The target is a TPM domain-containing protein from Lewinellaceae.

Target sequence: MKLLSSSNYRQKILCLLCFCAVALTTIRAQSEADHIRVLGEHFQGATEVHVENGRIDILTKTHAIEVEWASKWKNSIGQALWYAQQKNVKAGIILLLKERKDLEHFYKLTSTLSYAGLSDLVTVMVYPDQFPGLTVGPPPIAPNDDHTLTHWLNLSSNKRHNASCEQNFGRTKNGRYCRADEGVACGRCGG

The site is a helical face running from R100 to S114, together with strand residues V126 and K159 and loop residues D129, Q130 and C186 to R188. The design is a 64-residue minibinder, so every residue numbered above 64 here belongs to the target, and the rest to the binder.

Starting design: DDDDLTPEEREEDREEAELLLKMLRKAGAKAGKEYPTVEEMRKLVARAKRNGMSMADLFNKLFK

Computed backbone of the complex, before any changes:
């Protein structure tokens, strides 16, 4: 009986009990700095490179990349261009989604750049959508307690998603971390 | 394939399709292109997700 798997429930109960202190750390979203670090490693770029009048988030041989929360997409345009000019490289922008609805900001940014004739000069990408398999995971629920919570359960559909599921992992508003044996495996990502 | 989707998954895909279509129309209103219906776009969204294509990639492909 999966509802009565004592290891799963005891792990969750134990996490809950330890969790009055740890809840504040598990409420924290992954920071912009966490994303810059992971994305910087992905692109093999230098991070947080000081220049006059600013700091480049990720500098590669070909791009100066601005990492920005999607809701602040307007700010990214000027910064990306300014930093790219200073290093004589192409501009890049990576928008970070906090939730699914934030993808609207990517559509707005892309169409604005196209209107301005800048589509070939500014590369725009979206985390996590265009970085399959690249996880800037949320903080562990308990740092040493439950490494088995490796998946995401959509409570509305009872579908389980693995970390490669860009549209759903950590992003459905009615969901939680789960073990690999909870729910029904999503047909899109394999669960 | 499409038959394997739950009603919730179909509705999620429809919502995404409506947003994509709205934004494509705003961005390419003078492009002279014939836009998909919402149901045609939903099928494109479902196919893209099945093939591992992000919605950002799908938008870029359709917009260009």
């Amino acid at each position: 009986m999966k509802l009565l798997s004592s290891s799963n429930y005891r792990q969750k109960i134990l996490c809950l009990l330890c969790f009055c202190a740890v809840a504040l750390t598990t409420i924290r979203a992954q920071s912009e700095a966490d994303h810059i670090r992971v994305l910087g490693e992905h692109f093999q770029g230098a991070t947080e490179v000081h220049v006059e009048n600013g700091r480049i988030d990720i500098l590669t041989k070909t791009h100066a990349i601005e990492v920005e929360w999607a809701s602040k997409w307007k700010n990214s345009i000027g910064q990306a261009l300014w930093y790219a000019q200073q290093k004589n490289v192409k501009a890049g922008i990576i928008l970070l989604l906090k939730e699914r609805k934030d993808l609207e900001h990517f559509y707005k940014l892309t169409s604005t750049l196209s209107y301005a004739g800048l589509s070939d000069l500014v590369t725009v990408m979206v985390y996590p959508d265009q970085f399959p398999g690249l996880t800037v995971g949320p903080p562990p629920i308990a740092p040493n307690d439950d490494h088995t919570l490796t998946h995401w359960l959509n409570l509305s559909s009872n579908k389980r998603h693995n970390a490669s599921c860009e549209q759903n992992f950590g992003r459905t508003k009615n969901g939680r971390y789960c073990r690999a044996d909870e729910g029904v495996a999503c047909g899109r990502c394999g669960g | 394939d499409d038959d394997d989707l739950t009603p919730e998954e179909r509705e999620e895909d429809r919502e995404e399709a409506e947003l994509l279509l709205k934004m494509l129309r705003k961005a390419g209103a003078k492009a002279g292109k014939e836009y998909p219906t919402v149901e045609e776009m939903r099928k494109l969204v479902a196919r893209a997700k099945r093939n591992g294509m992000s919605m950002a990639d799908l938008f870029n492909k359709l917009f260009k």

All structures and outcomes below are computed, and none has been confirmed by experiment. The starting design, which has no reliably predicted position on the target, serves as the initial running best.

The first candidate is M23D, in helix 1, where the methionine has no dependable contacts. In a word, the prediction is worse. The binder still lacks a defined pose, so contacts cannot explain the decline.

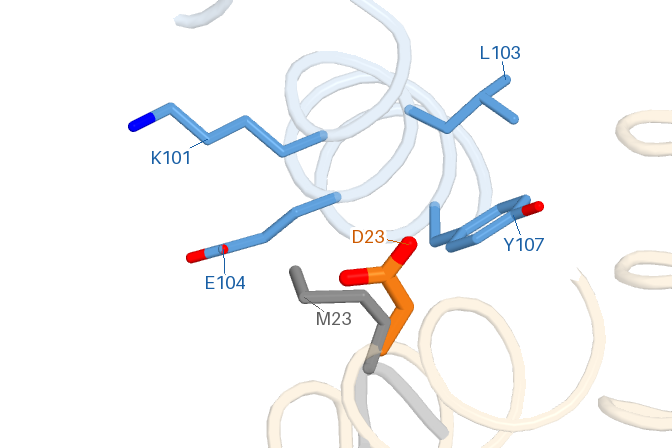
M23D near target K101, L103, E104 and Y107, with the old binder laid onto the new pose, the old side chain gray, the new one orange and target residues blue. The close-ups each come from a single predicted structure, whose polar contacts are dashed; the description keeps to bonds found in a majority of the models.

D57T replaces an aspartate in helix 4, also without assignable partners. With this variant, the binder is predicted to hold the target more loosely. Its placement stays uncertain, leaving the cause open.

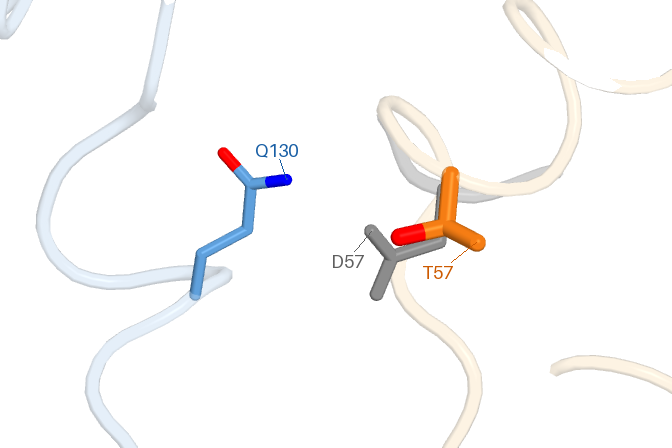
D57T with target Q130.

Next comes D13E, which lengthens a helix 1 acid whose contacts are unresolved. Predicted binding is essentially unaffected. The binder remains unplaced, and the starting design stays the running best.

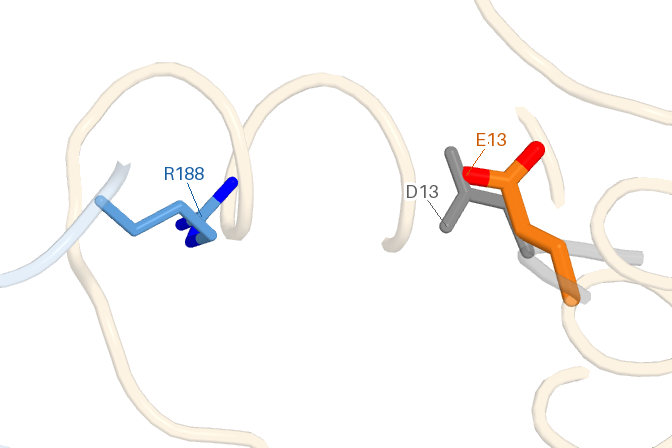
D13E with target R188.

F59W enlarges an aromatic residue in helix 4 that has no established partners. With it introduced, predicted affinity rises sharply. The binder now takes a defined pose, with W59 lying against F106 and Y107 and hydrogen bonding to T110. Tryptophan offers a broader ring surface than phenylalanine and adds an NH donor, a combination that probably suits two aromatics beside a hydroxyl. This candidate becomes the running best.

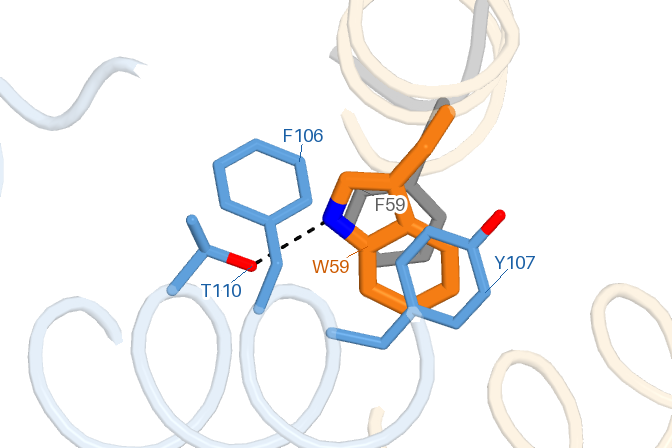
F59W with target F106, Y107 and T110.

E16Y, A27S and W59L come together. E16 forms a salt bridge with R100, A27 grazes S111, and W59 meets F106, Y107 and T110. The predicted verdict is much worse, and the pose is no longer dependable. Leucine lacks both the ring and the donor of tryptophan, making it a likely contributor, but tyrosine also removes the charge facing R100.

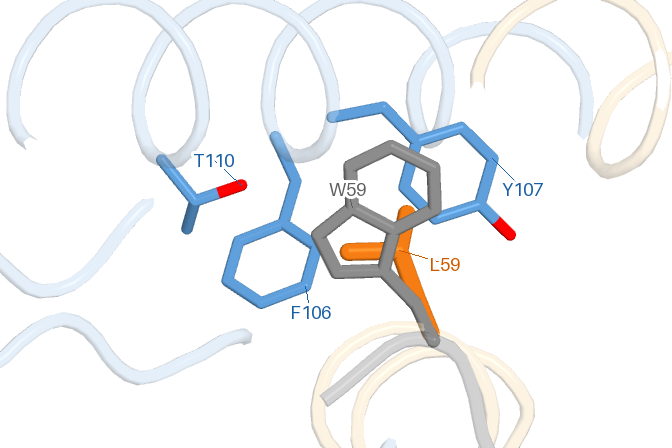
W59L with target F106, Y107 and T110, the variant laid onto the earlier design's pose.

L19F, L20K and M55A alter three hydrophobic contacts: L19 with E104 and Y107, L20 with Y107, and M55 with L103. The resulting binder is expected to bind far more loosely. The pose shifts, putting F19 against R100, K101 and L103, while K20 only skims L103 and Y107, and A55 only skims L103 and F106. The K22 salt bridge to E104 disappears, as do the contacts of M23 with K108 and A56 with V126. Poorer hydrophobic cover of the target helix is a plausible cause, though no single substitution can be blamed.

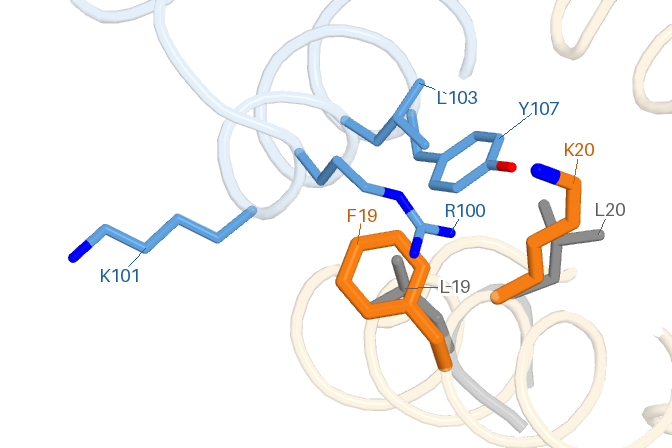
L19F and L20K with target R100, K101, L103 and Y107, the old binder laid onto the new pose.

The next candidate combines L19A, K22M and F63I. L19 rests on E104 and Y107, K22 pairs with E104, and F63 covers S111 and S114. Modelled binding is greatly diminished, and the binder has no clear placement. Two nonpolar side chains shrink and a charge pair goes, any of which could matter.

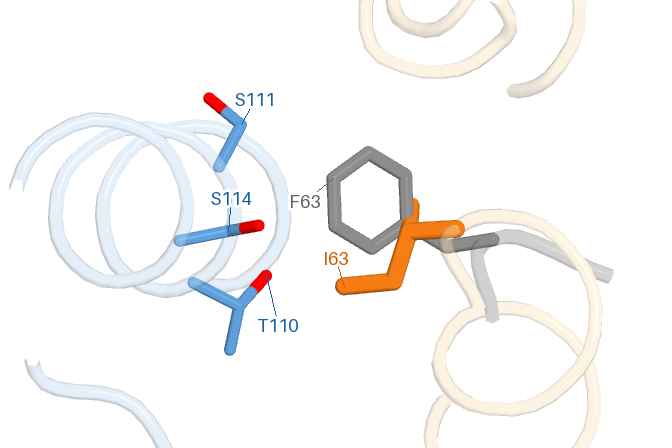
F63I with target T110, S111 and S114.

A56N changes a helix 4 alanine that nestles against F106, V126 and Q130. Predicted affinity falls steeply, and the pose becomes uncertain. This largely hydrophobic niche probably has room for a methyl group but accommodates a bulkier, polar amide poorly.

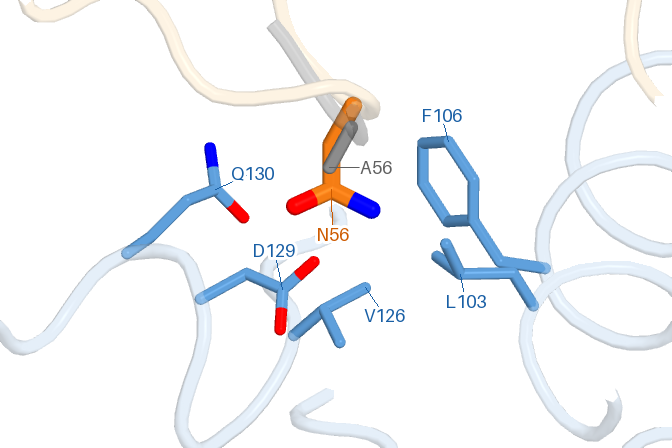
A56N with target L103, F106, V126, D129 and Q130.

T6D, E16D and L21K follow. Neither T6, in a loop, nor L21, in helix 1, has a consistent target contact, while E16 pairs with R100. In short, the prediction is far worse, with no trustworthy pose. The contacts do not show why, since position 16 keeps its charge. An effect on the binder's own fold is possible.

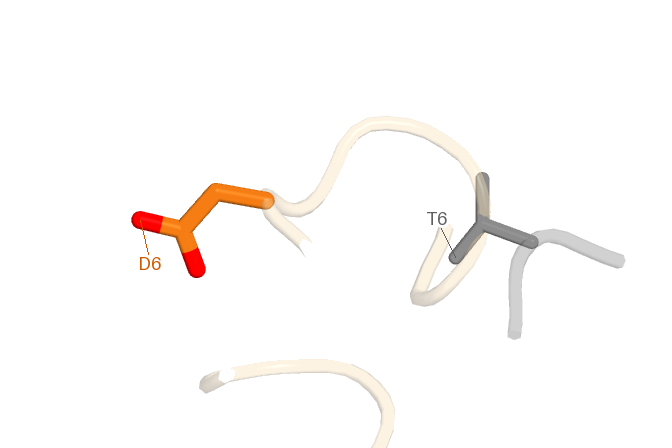
T6D, with the variant laid onto the earlier design's pose and no target residue close enough to draw.

L20G removes the side chain that leans on Y107. With this variant, the binder is predicted to bind much more weakly, and it loses its defined position. Glycine offers nothing to the tyrosine ring and tends to destabilize helices, so both effects may contribute.

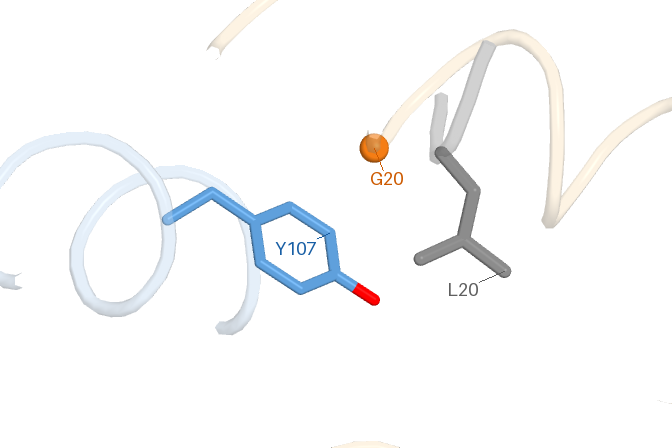
L20G with target Y107.

S54A concerns a loop serine that sits against D129. Computed binding is about the same. Alanine keeps the contact, suggesting that the hydroxyl adds little. The F59W design remains the running best.

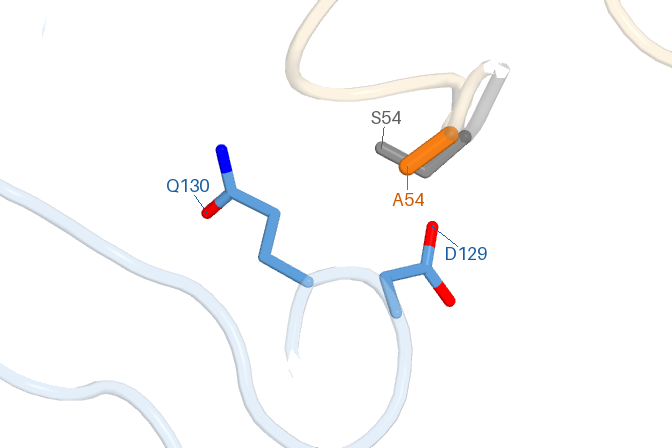
S54A with target D129 and Q130.

E16T, M23R and F63Y replace the residues facing R100, the Y107 and K108 pair, and the S111 and S114 pair, respectively. Predicted affinity drops heavily, and no firm pose emerges. Threonine gives up the salt bridge, arginine brings positive charge toward K108, and tyrosine adds a hydroxyl to a contacting ring. Their effects cannot be separated.

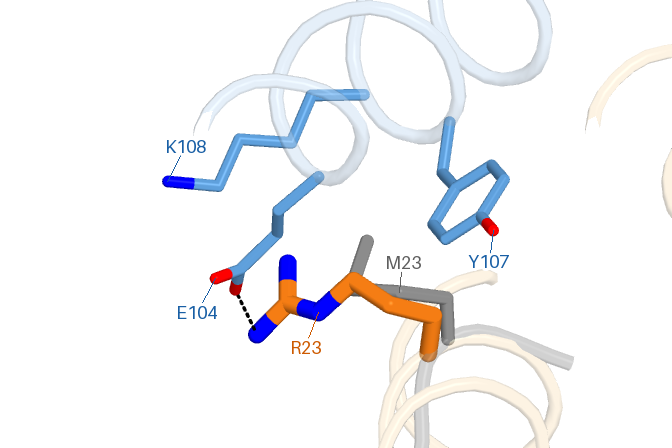
M23R with target E104, Y107 and K108.

M23Q, E34R and N60Q are tried together. M23 lies against Y107 and K108, E34 in helix 2 has no lasting target contact, and N60 brushes F106 and Q130. In a word, the modelled result is worse. Yet Q23 keeps the methionine's partners, R34 stays out of contact, and Q60 settles against F106 and hydrogen bonds to Q130. The contacts do not account for the loss.

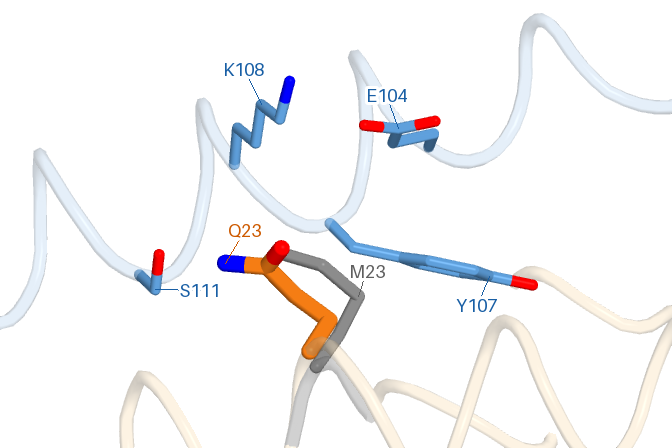
M23Q with target E104, Y107, K108 and S111.

M23H alone changes that same contact with Y107 and K108. Once it is adopted, the binder is predicted to bind more tightly. H23 retains both partners and reaches E104 too, although K22 loses its salt bridge to that glutamate. A compact ring with polar nitrogens may suit this mixed aromatic and charged patch better than the flexible side chains tried here. This is the new running best, carrying F59W and M23H.

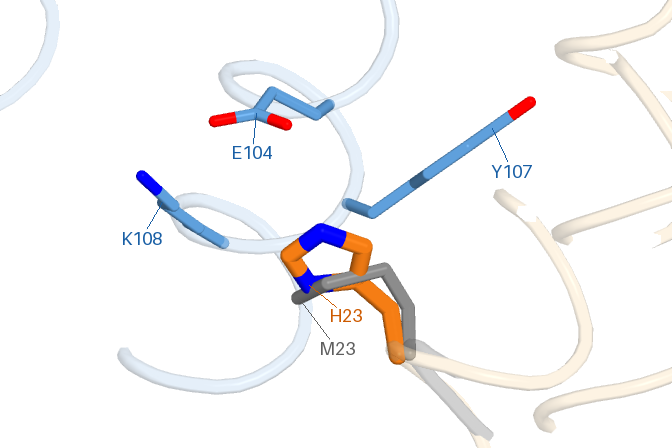
M23H with target E104, Y107 and K108.

K64L replaces the C-terminal lysine, which has no regular partner on the target. Predicted binding is practically unchanged. Leucine only grazes S119, probably too peripheral a contact to help, and is not kept.

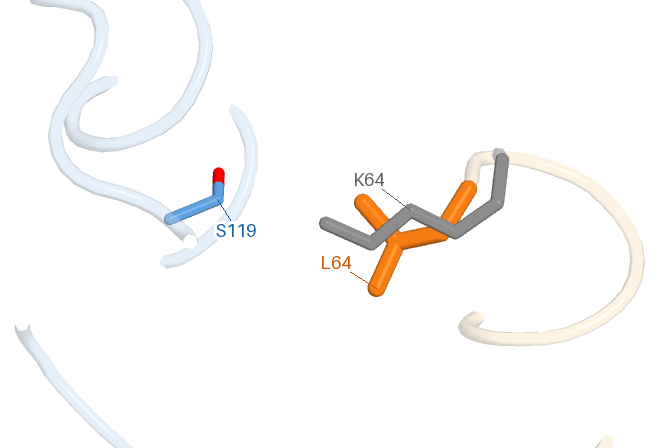
K64L with target S119, the old binder laid onto the new pose.

E16D, E40A and N60M come next. In the running best, E16 makes only slight contact with R100, E40 in helix 3 has no stable target contact, and N60 brushes F106 and Q130. With these substitutions, predicted affinity rises. D16 forms a salt bridge with R100, M60 lies against F106 and T110, and A40 remains out of contact. L19 also gains K101, while K49 comes close to the like-charged R100. The restored charge pair and added nonpolar contact are plausible reasons, but neither is isolated, and E16D also appeared in a much poorer candidate. All three carry forward into the running best.

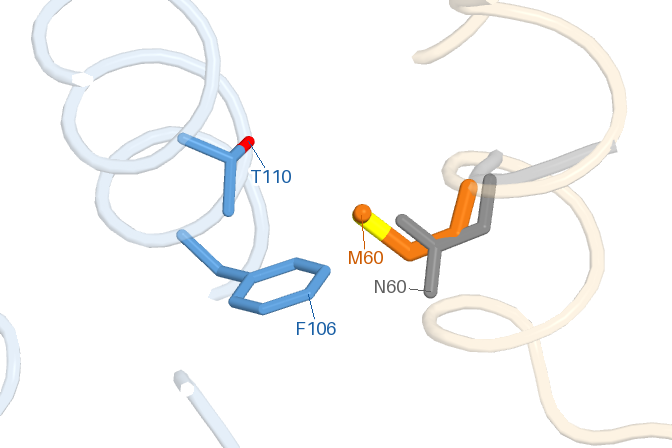
N60M with target F106 and T110, the old binder laid onto the new pose.

D13V, K49R and W59H are combined. D13 forms a salt bridge with R188, K49 touches R188 and lies near R100 despite their like charges, and W59 contacts F106 and Y107 while hydrogen bonding to T110. Summed up, the prediction is much worse. The pose shifts, V13 and R49 make no consistent contacts, and H59 keeps tryptophan's neighbors without the hydrogen bond. E15 gains a salt bridge to R100, but L19 loses K101, H23 loses E104 and M60 loses T110. The smaller ring and missing acid may both contribute.

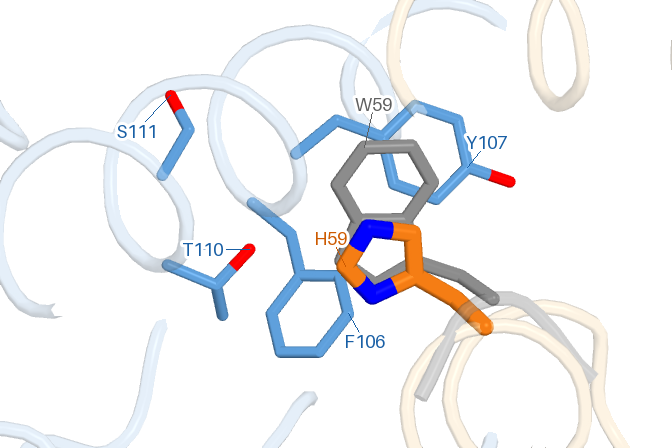
W59H with target F106, Y107, T110 and S111.

The best design overall carries E16D, M23H, E40A, F59W and N60M. It is predicted to bind far better than the start, with a confidently modelled interface.

Final design: DDDDLTPEEREEDREDAELLLKHLRKAGAKAGKEYPTVEAMRKLVARAKRNGMSMADLWMKLFK

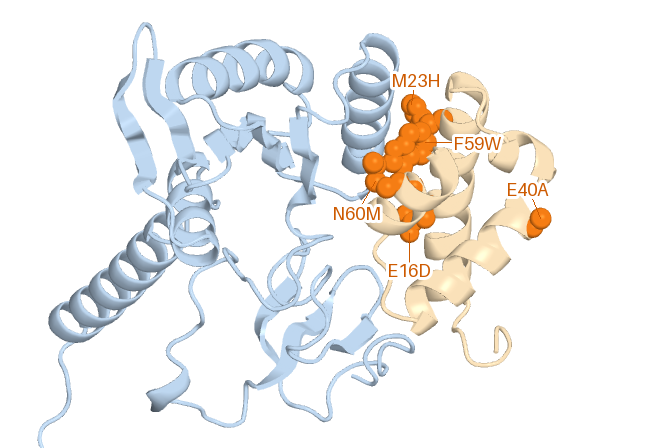
The final complex, with the target pale blue, the binder pale orange and side chains that differ from the start as orange spheres.

The predictions favor a binder that covers target F106 and Y107 with helices 1 and 4. The strongest evidence is for tryptophan at 59, which touches both rings and hydrogen bonds to T110. Single substitutions also support alanine at 56 beside F106 and V126, leucine at 20 against Y107, and histidine at 23, which contacts Y107 and K108 and hydrogen bonds to E104 in the final model. Nonpolar L19, M55, M60 and F63 extend the cover from K101 to S114, though they were only varied in combinations.

Around this core, the favored design meets positive charge with acids: E12 and D16 pair with R100, and D13 with R188. E9 touches K159 and hydrogen bonds to the G187 backbone, while D57 hydrogen bonds to Q130. Positions 54 and 64 tolerate the substitutions tried. The predictions argue against a smaller side chain at 59, a larger polar one at 56 and glycine at 20, and, less directly, against removing the acids that face the target's arginines.